The target is a phosphotyrosine protein phosphatase from Gammaproteobacteria, possibly a single domain of it.

Target sequence: MKVLFVCSLGRMRSKTAAHCIGGIEAKYCGTDPDADVKLTPELIEWADKVICMEYEHLSAVEKIDGTEMVHAVWNIPDRFDYMEDELVWTLRRRAEKEGIGTTVFCQ

Starting minibinder sequence: QSKEEIEKEILELVKKHGKITSKNPIKFSKDMTVYGDPGILPISVAVEHNDDIDDYAFIKFKSAENAQEFIKLVKKYLQ

Modelled complex:
């Protein structure tokens, strides 16, 4: 499964998601003009699923892509550093809940 | 030991040896789930409430021993 993760700058949330979730082919990008990897129509076309960190990121995707059905918003706020343990935990829990990748948590 | 006494012990452990970094505090109920893994969360734990991924507490402890004691107390609370 090809997954595109979208946040603002492509440095923290989306980059962590692409690197911490196993069992997928992942890319990341940002919607901000200053993003390290900018959101493009080519990235959206490549993806089987687009996962946005907040609704503003989904809005930016929809402006390029229209109404594609393979989008999700994970509601992950802009307050984490790259690979911060709370961020990794919540990303992997959401992936597990949605059946994305191979992450399984023990309780 | 009563659930109220266990709850008090959990909160005291967090106050003395931890810090809640998440937006939401711990919400004690039969429907909470604790997550901890020494390999992934060596000194941290998460508590999800009401099977809602957006409603969680995340706690960072000073040591792995503190995190494991927290997990033990939560499991005792849920018994």
């Amino acid at each position: 499964m090809k997954v595109l993760f979208v946040c603002s700058l492509g440095r923290m949330r989306s980059k962590t998601a692409a690197h911490c979730i196993g069992g997928i082919e992942a890319k990341y990008c940002g919607t901000d003009p200053d993003a390290d990897v900018k959101l493009t129509p080519e990235l959206i076309e490549w993806a089987d699923k687009v996962i946005c960190m907040e609704y503003e990121h989904l809005s930016a995707v929809e402006k390029i892509d229209g109404t594609e059905m393979v989008h999700a918003v994970w509601n992950i706020p802009d307050r984490f550093d790259y690979m911060e343990d709370e961020l990794v935990w919540t990303l992997r829990r959401r992936a597990e809940k949605e059946g994305i990748g191979t992450t399984v948590f023990c309780q | 030991q009563s659930k109220e006494e266990i709850e008090k012990e959990i909160l005291e452990l967090v106050k003395k040896h931890g810090k809640i970094t998440s937006k939401n505090p711990i919400k004690f109920s039969k429907d909470m789930t604790v997550y901890g893994d020494p390999g992934i969360l060596p000194i941290s734990v998460a508590v999800e409430h009401n099977d809602d991924i957006d409603d969680y507490a995340f706690i960072k402890f000073k040591s792995a021993e503190n995190a494991q004691e927290f997990i033990k107390l939560v499991k005792k609370y849920l018994q």

Every structure and binding outcome here is a computer prediction, and none comes from an experiment.

## Variant 1: Tryptophan in a loop

What does K23W do in one of the binder's loops?

Prediction: It ranks about the same as the starting design, which stays the running best. Lys23 only grazes the target's Arg79, while the tryptophan rests against both Arg79 and Pro77. The extra contact brings no computed gain.

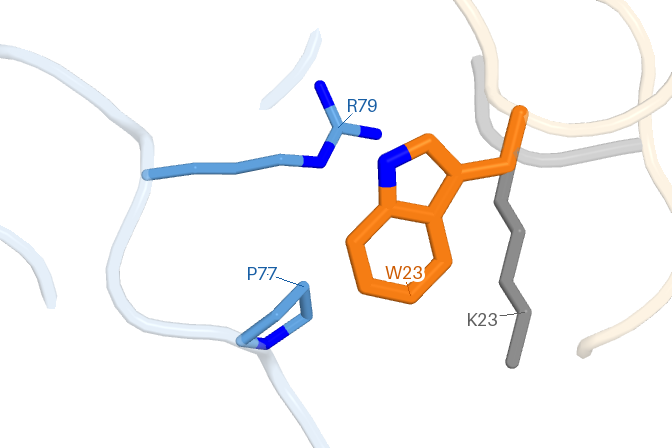
K23W near target Pro77 and Arg79, with the old side chain in gray, the new one in orange and target residues in blue. Only one of the repeated predictions is pictured each time, with dashes for its possible hydrogen bonds; the description keeps to bonds found in a majority of the models.

## Variant 2: Reversing a charge

How does E48R fare on the binder's third strand?

Prediction: It ranks far worse and is dropped. Glu48 lies against the target's Trp89 and forms a salt bridge with its Arg93. The variant has no reliable docked position, probably because arginine replaces that attraction with repulsion between positive charges.

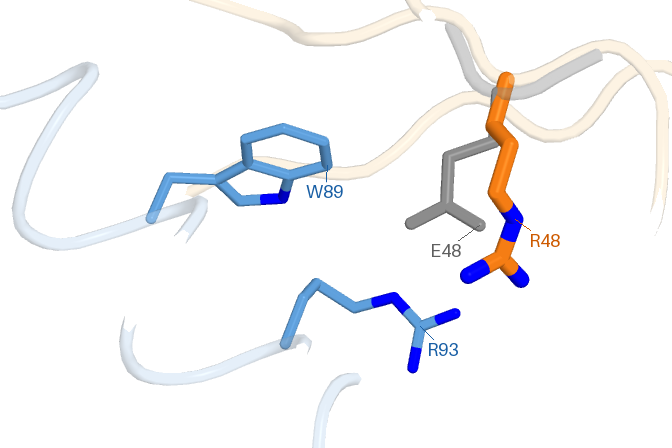
E48R overlaid on the earlier pose, beside target Trp89 and Arg93.

## Variant 3: Removing a ring

What happens with Y56G, on the fourth strand?

Prediction: The edit is computed to be strongly unfavorable and is discarded. Tyr56 hydrogen-bonds to the target's Glu86 and sits against both Glu86 and Trp89. With glycine, no dependable pose emerges. Losing the side chain likely costs both interactions and may loosen the strand.

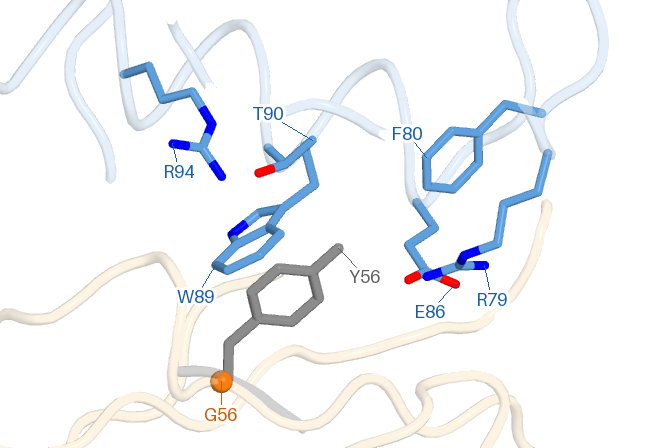
Y56G placed on the earlier pose, near target Glu86, Trp89 and Thr90.

## Variant 4: Two neighboring aromatics

What about Y56R/F58I, both on that strand?

Prediction: The pair ranks far worse, so neither edit stays. Arg56 forms a salt bridge with the target's Glu86, hydrogen-bonds to its Thr90 and still meets Trp89. Ile58 touches target Asp85, Glu86 and Trp89, as Phe58 does. But the pose shifts, and binder Leu41 leaves Trp89. The new polar contacts apparently cannot replace the fit of the rings, though the edits' effects cannot be separated here.

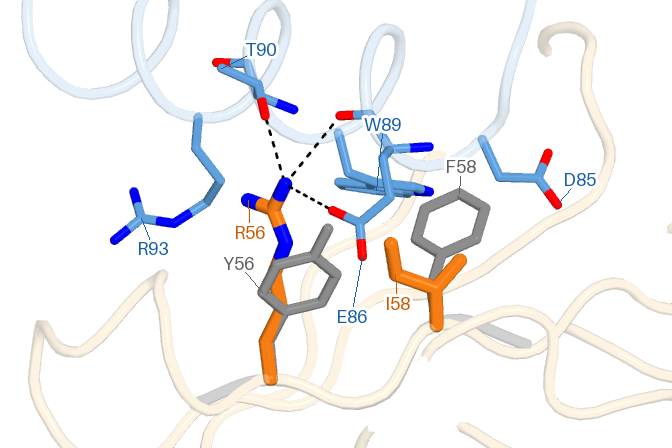
Y56R/F58I near target Asp85, Glu86 and Trp89, with the old binder laid onto the new pose.

## Variant 5: A helix and a loop

Does L13F/I40P, in the first helix and a loop, change the ranking?

Prediction: The ranking is essentially unchanged, and the starting design stays. Neither residue at binder position 13 has lasting contact with the target. Ile40 brushes target Arg92 and Phe105, whereas Pro40 leans on Asp85. Binder Leu41 and Glu48 also lose contact with target Trp89, so gains and losses may cancel.

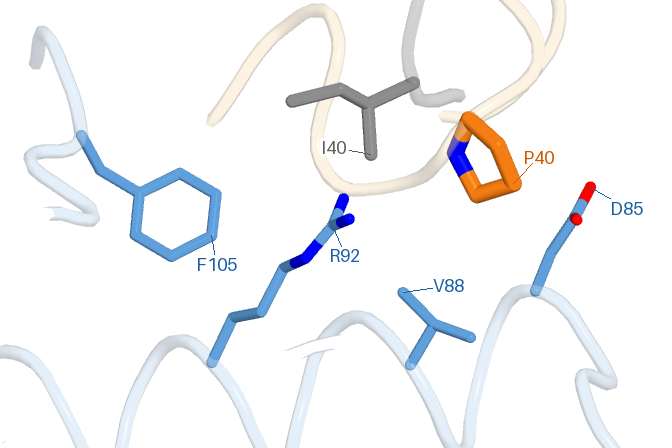
I40P among target Asp85, Val88, Arg92 and Phe105.

## Variant 6: Isoleucine at 58

What does F58I do by itself?

Prediction: Alone, it ranks far worse and is set aside. Phe58 covers the target's Asp85, Glu86 and Trp89, and with isoleucine the binder finds no convincing pose. A branched side chain seems a poor substitute for the flat ring. This edit alone could therefore account for the drop in variant 4.

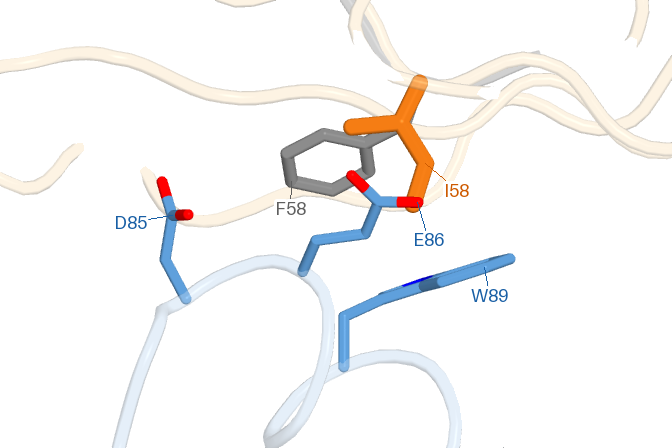
F58I superimposed on the earlier pose, facing target Asp85, Glu86 and Trp89.

## Variant 7: Outside the contact patch

How does the binder respond to P25E/H49F, in a loop and the third strand?

Prediction: The pair is computed to be highly unfavorable and is not kept. Neither Pro25 nor His49 makes sustained contact with the target, yet the variant's placement becomes uncertain. The contacts do not explain this, though either edit might disturb the binder's own shape.

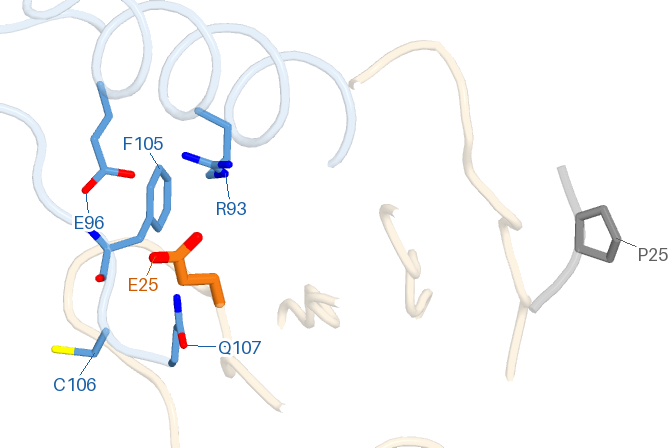
P25E overlaid on the earlier pose, with target Arg93, Glu96 and Phe105.

## Variant 8: Leucine and a longer acid

Where does Y35L/D51E land, with edits in the second strand and a loop?

Prediction: It ranks far worse than the running best and is dropped. Tyr35 nestles against target Trp89, Arg93 and Phe105 and hydrogen-bonds to Arg93. In a different pose, Leu35 reaches those residues and Thr103 but cannot make that bond. Glu51 loses Asp51's faint contact with target Lys97. The missing hydrogen bond is a plausible cause, but either edit could contribute.

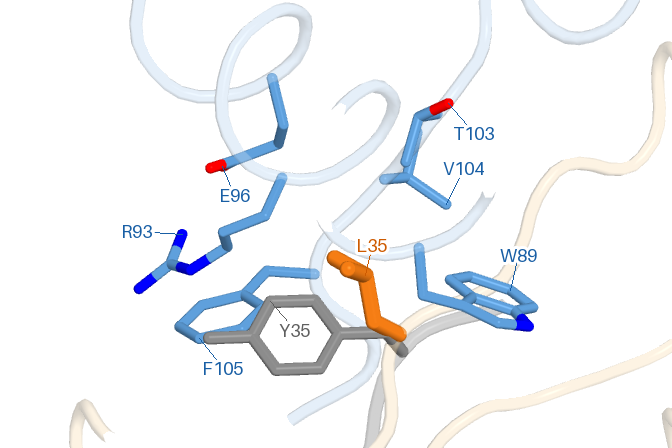
Y35L near target Trp89, Arg93 and Phe105, with the old binder laid onto the new pose.

## Variant 9: Arginine at 58

What is the effect of F58R?

Prediction: This edit ranks far worse, and Phe58 stays. Arginine might seem suited to the target's acidic Asp85 and Glu86, but no trustworthy pose results. The phenylalanine also lies against target Trp89, and a flexible, charged chain probably cannot reproduce that fit.

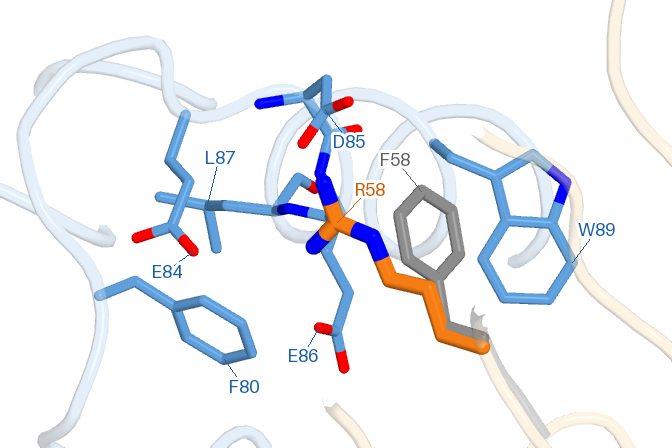
F58R placed on the earlier pose, by target Asp85, Glu86 and Trp89.

## Variant 10: A smaller ring

How does Y35H compare with the running best?

Prediction: It is computed to be much less favorable and is discarded, with no reliable pose. Histidine is aromatic and can hydrogen-bond, but it is shorter and more polar than tyrosine. It likely cannot both fill the space by target Trp89 and Phe105 and bond to Arg93.

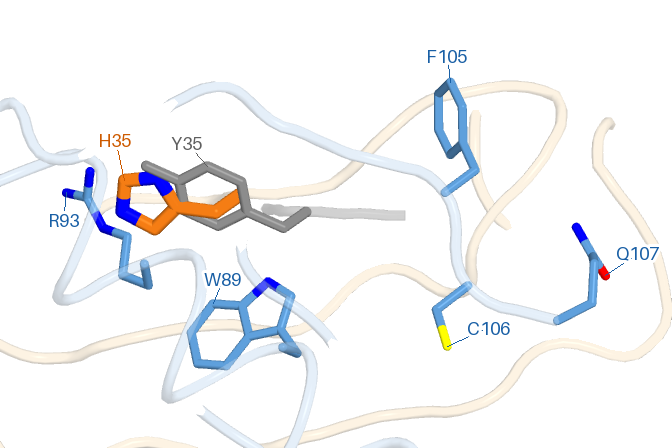
Y35H with target Trp89, Arg93 and Phe105.

## Variant 11: Two loop positions

What comes of K23Y/I40V?

Prediction: The pair ranks better and becomes the running best, with both edits carried forward. Tyr23 rests on the target's Arg79, which lysine only skims. Val40 trades isoleucine's glancing contacts with target Arg92 and Phe105 for contact with Asp85. Similar contacts bring no gain in variants 1 and 5, so they do not reveal which edit helps or why.

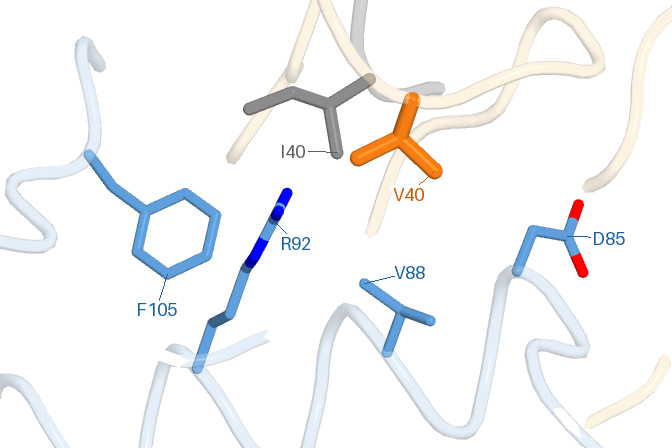
I40V amid target Asp85, Val88, Arg92 and Phe105.

## Variant 12: Replacing a loop proline

What follows from P42F?

Prediction: The variant ranks far worse and is not adopted. Pro42 has no persistent target contact, yet phenylalanine leaves the binder without a well-defined pose. Proline restricts the backbone, so it may hold the loop that presents neighboring Leu41 to the target.

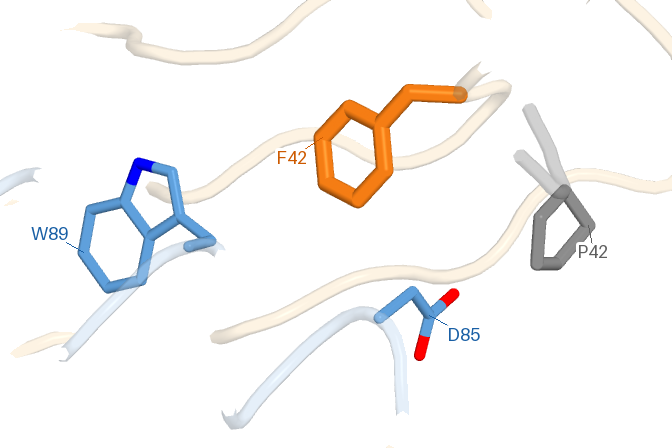
P42F superimposed on the earlier pose, near target Asp85 and Trp89.

## Variant 13: Leucine at 58

How does F58L perform?

Prediction: It is computed to be strongly unfavorable, so the running best stands. Leu58 keeps contact with target Asp85 and Trp89 but loses Glu86. The pose moves, breaking hydrogen bonds from binder Thr21 to Glu86, Tyr35 to Arg93 and Ser44 to Asp85. Together with isoleucine and arginine, this suggests that phenylalanine's shape seats the wider interface.

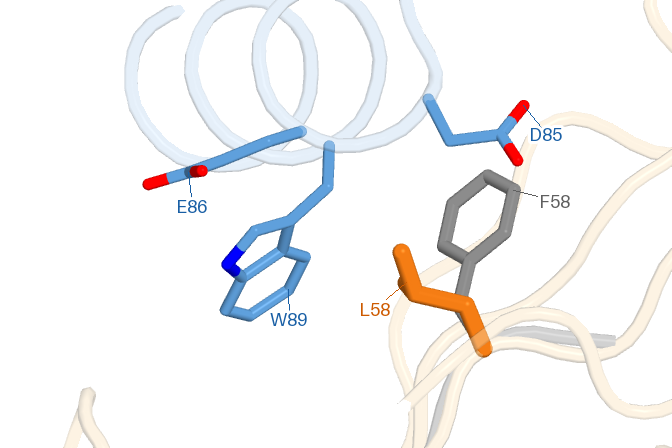
F58L beside target Asp85, Glu86 and Trp89, with the old binder laid onto the new pose.

## Variant 14: Trimming a side chain

What does I53A do in the loop before the fourth strand?

Prediction: It ranks about level with the running best and is not carried forward. Ile53 lies along target Arg93, Arg94 and Lys97. Alanine touches only Arg94, adding a backbone hydrogen bond to it. Binder Asp51 gains a salt bridge to Arg93 and a backbone hydrogen bond to Lys97, which may offset the lost packing.

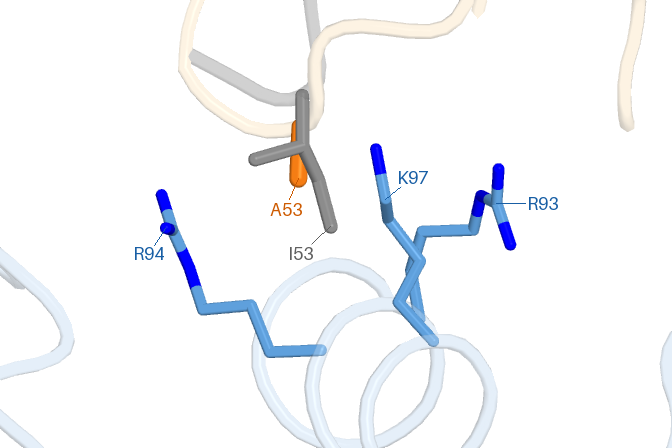
I53A next to target Arg93, Arg94 and Lys97.

## Variant 15: Lysine and glycine

What happens with Y23K/I43G, both in loops?

Prediction: This variant ranks better and takes over as the running best. The restored Lys23 again only grazes target Arg79, and neither residue at position 43 has steady target contact. Elsewhere, binder Gly36 gains a backbone-to-backbone hydrogen bond with target Cys106, and binder Pro38 settles against that cysteine. Binder Thr33 loses target Gln107, and Ser44 loses its bond to Asp85. Glycine may let the loop rearrange, although it is not tested alone.

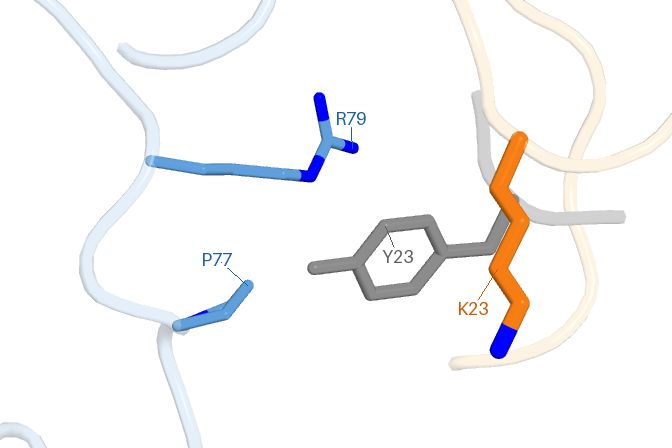
Y23K near target Pro77 and Arg79.

## Variant 16: Alanine and arginine

How does L41A/Y56R fare?

Prediction: It ranks far worse, and both edits are dropped. Leu41 fits against target Asp85, Val88 and Trp89, while alanine just brushes Trp89. Arg56 hydrogen-bonds to target Thr90 but gives up tyrosine's contacts with Glu86 and Trp89. Binder Tyr35 also loses its bond to target Arg93. Both edits thin the cover around Trp89, so the cost may be shared.

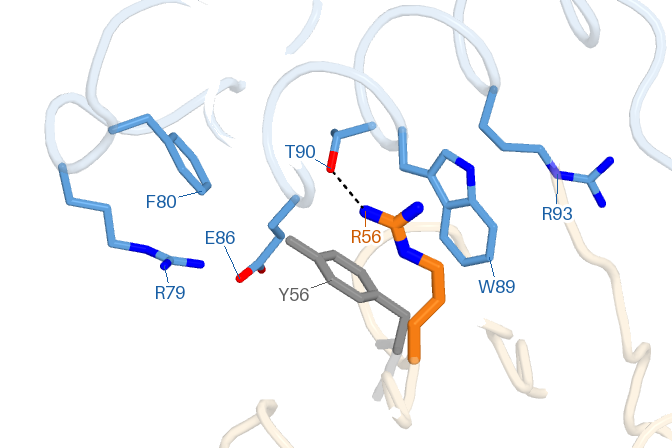
Y56R among target Glu86, Trp89, Thr90 and Arg93.

## Variant 17: Swapping a hydroxyl for a methyl

What is the result of T21V, in a binder loop?

Prediction: The edit is computed to be favorable, and this variant becomes the running best. Thr21 hydrogen-bonds to the target's Glu86, whereas the similarly sized valine makes only light contact. That bond is evidently dispensable here, but the contacts do not explain the gain.

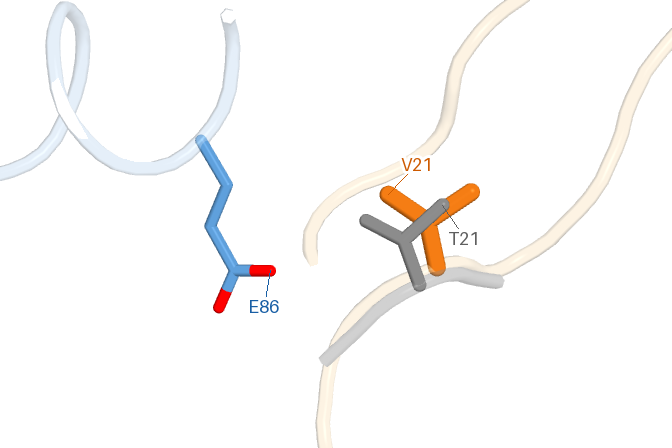
T21V beside target Glu86.

## Variant 18: Glycine and glutamate

What does the loop pair S22G/P38E do?

Prediction: The pair is computed to be far less favorable and is not kept. Gly22 loses serine's slight contact with target Glu86, and Glu38 touches target Cys106 as proline does. These small differences hardly explain the drop. Both edits give the backbone more freedom, which may make the loops costlier to hold in place.

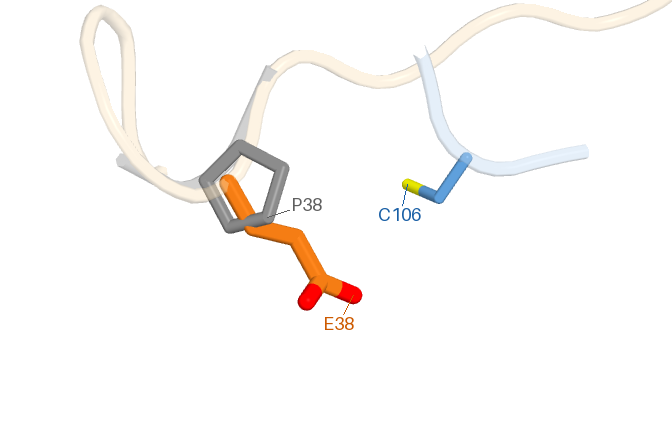
P38E against target Cys106.

## Variant 19: Threonine and methionine

Where does V21T/A46M, in a loop and the third strand, rank?

Prediction: It ranks far worse, leaving the running best unchanged. Thr21 regains its hydrogen bond to target Glu86. Ala46 sits against target Trp89, and methionine extends to Thr90 as well. Binder Asp37 loses its salt bridge with target Arg92, and Pro38 leaves Cys106. Restoring threonine undoes the gain of variant 17, and crowding by methionine probably adds to the loss.

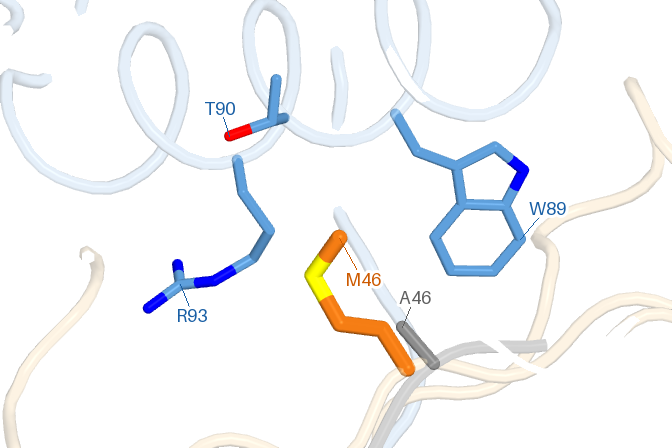
A46M with target Trp89, Thr90 and Arg93.

## The overall best design

Variant 17 is the overall best. It carries T21V/I40V/I43G, ranks far better than the start and has a confidently predicted interface.

Final sequence: QSKEEIEKEILELVKKHGKIVSKNPIKFSKDMTVYGDPGVLPGSVAVEHNDDIDDYAFIKFKSAENAQEFIKLVKKYLQ

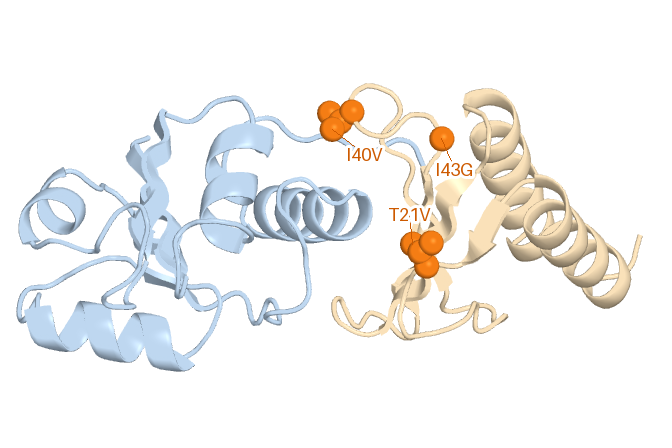
The final complex, with the target in pale blue, the binder in pale orange and side chains that differ from the start as orange spheres.

## What this target wants

The predictions favor a binder that wraps the target's helix from Asp85 to Lys97, centered on Trp89. Binder Phe58 and Tyr56 supply flat rings against Glu86 and Trp89, while Tyr35 meets Phe105 and hydrogen-bonds to Arg93. Every variant replacing one of these rings ranks far worse. Leu41 and a small Ala46 also appear well suited to Trp89, though each is changed only alongside another edit.

Around this core, the modelled interface pairs opposite charges: binder Glu48 with target Arg93, Asp37 with Arg92, Asp54 with Arg94, and Lys60 with Asp85. Of these, only Glu48 is tested, and reversing its charge is strongly unfavorable. Binder Gly36 and Pro38 hold the target's Cys106.

The predicted gains come from loops, with valine favored at binder position 21 and the best design also carrying Val40 and Gly43. Positions 23 and 53 look tolerant. The predictions argue against replacing Pro42 and suggest caution with Pro25 and Pro38. They also warn against giving up a well-fitting ring for a new salt bridge, or assuming that more contact means a better design.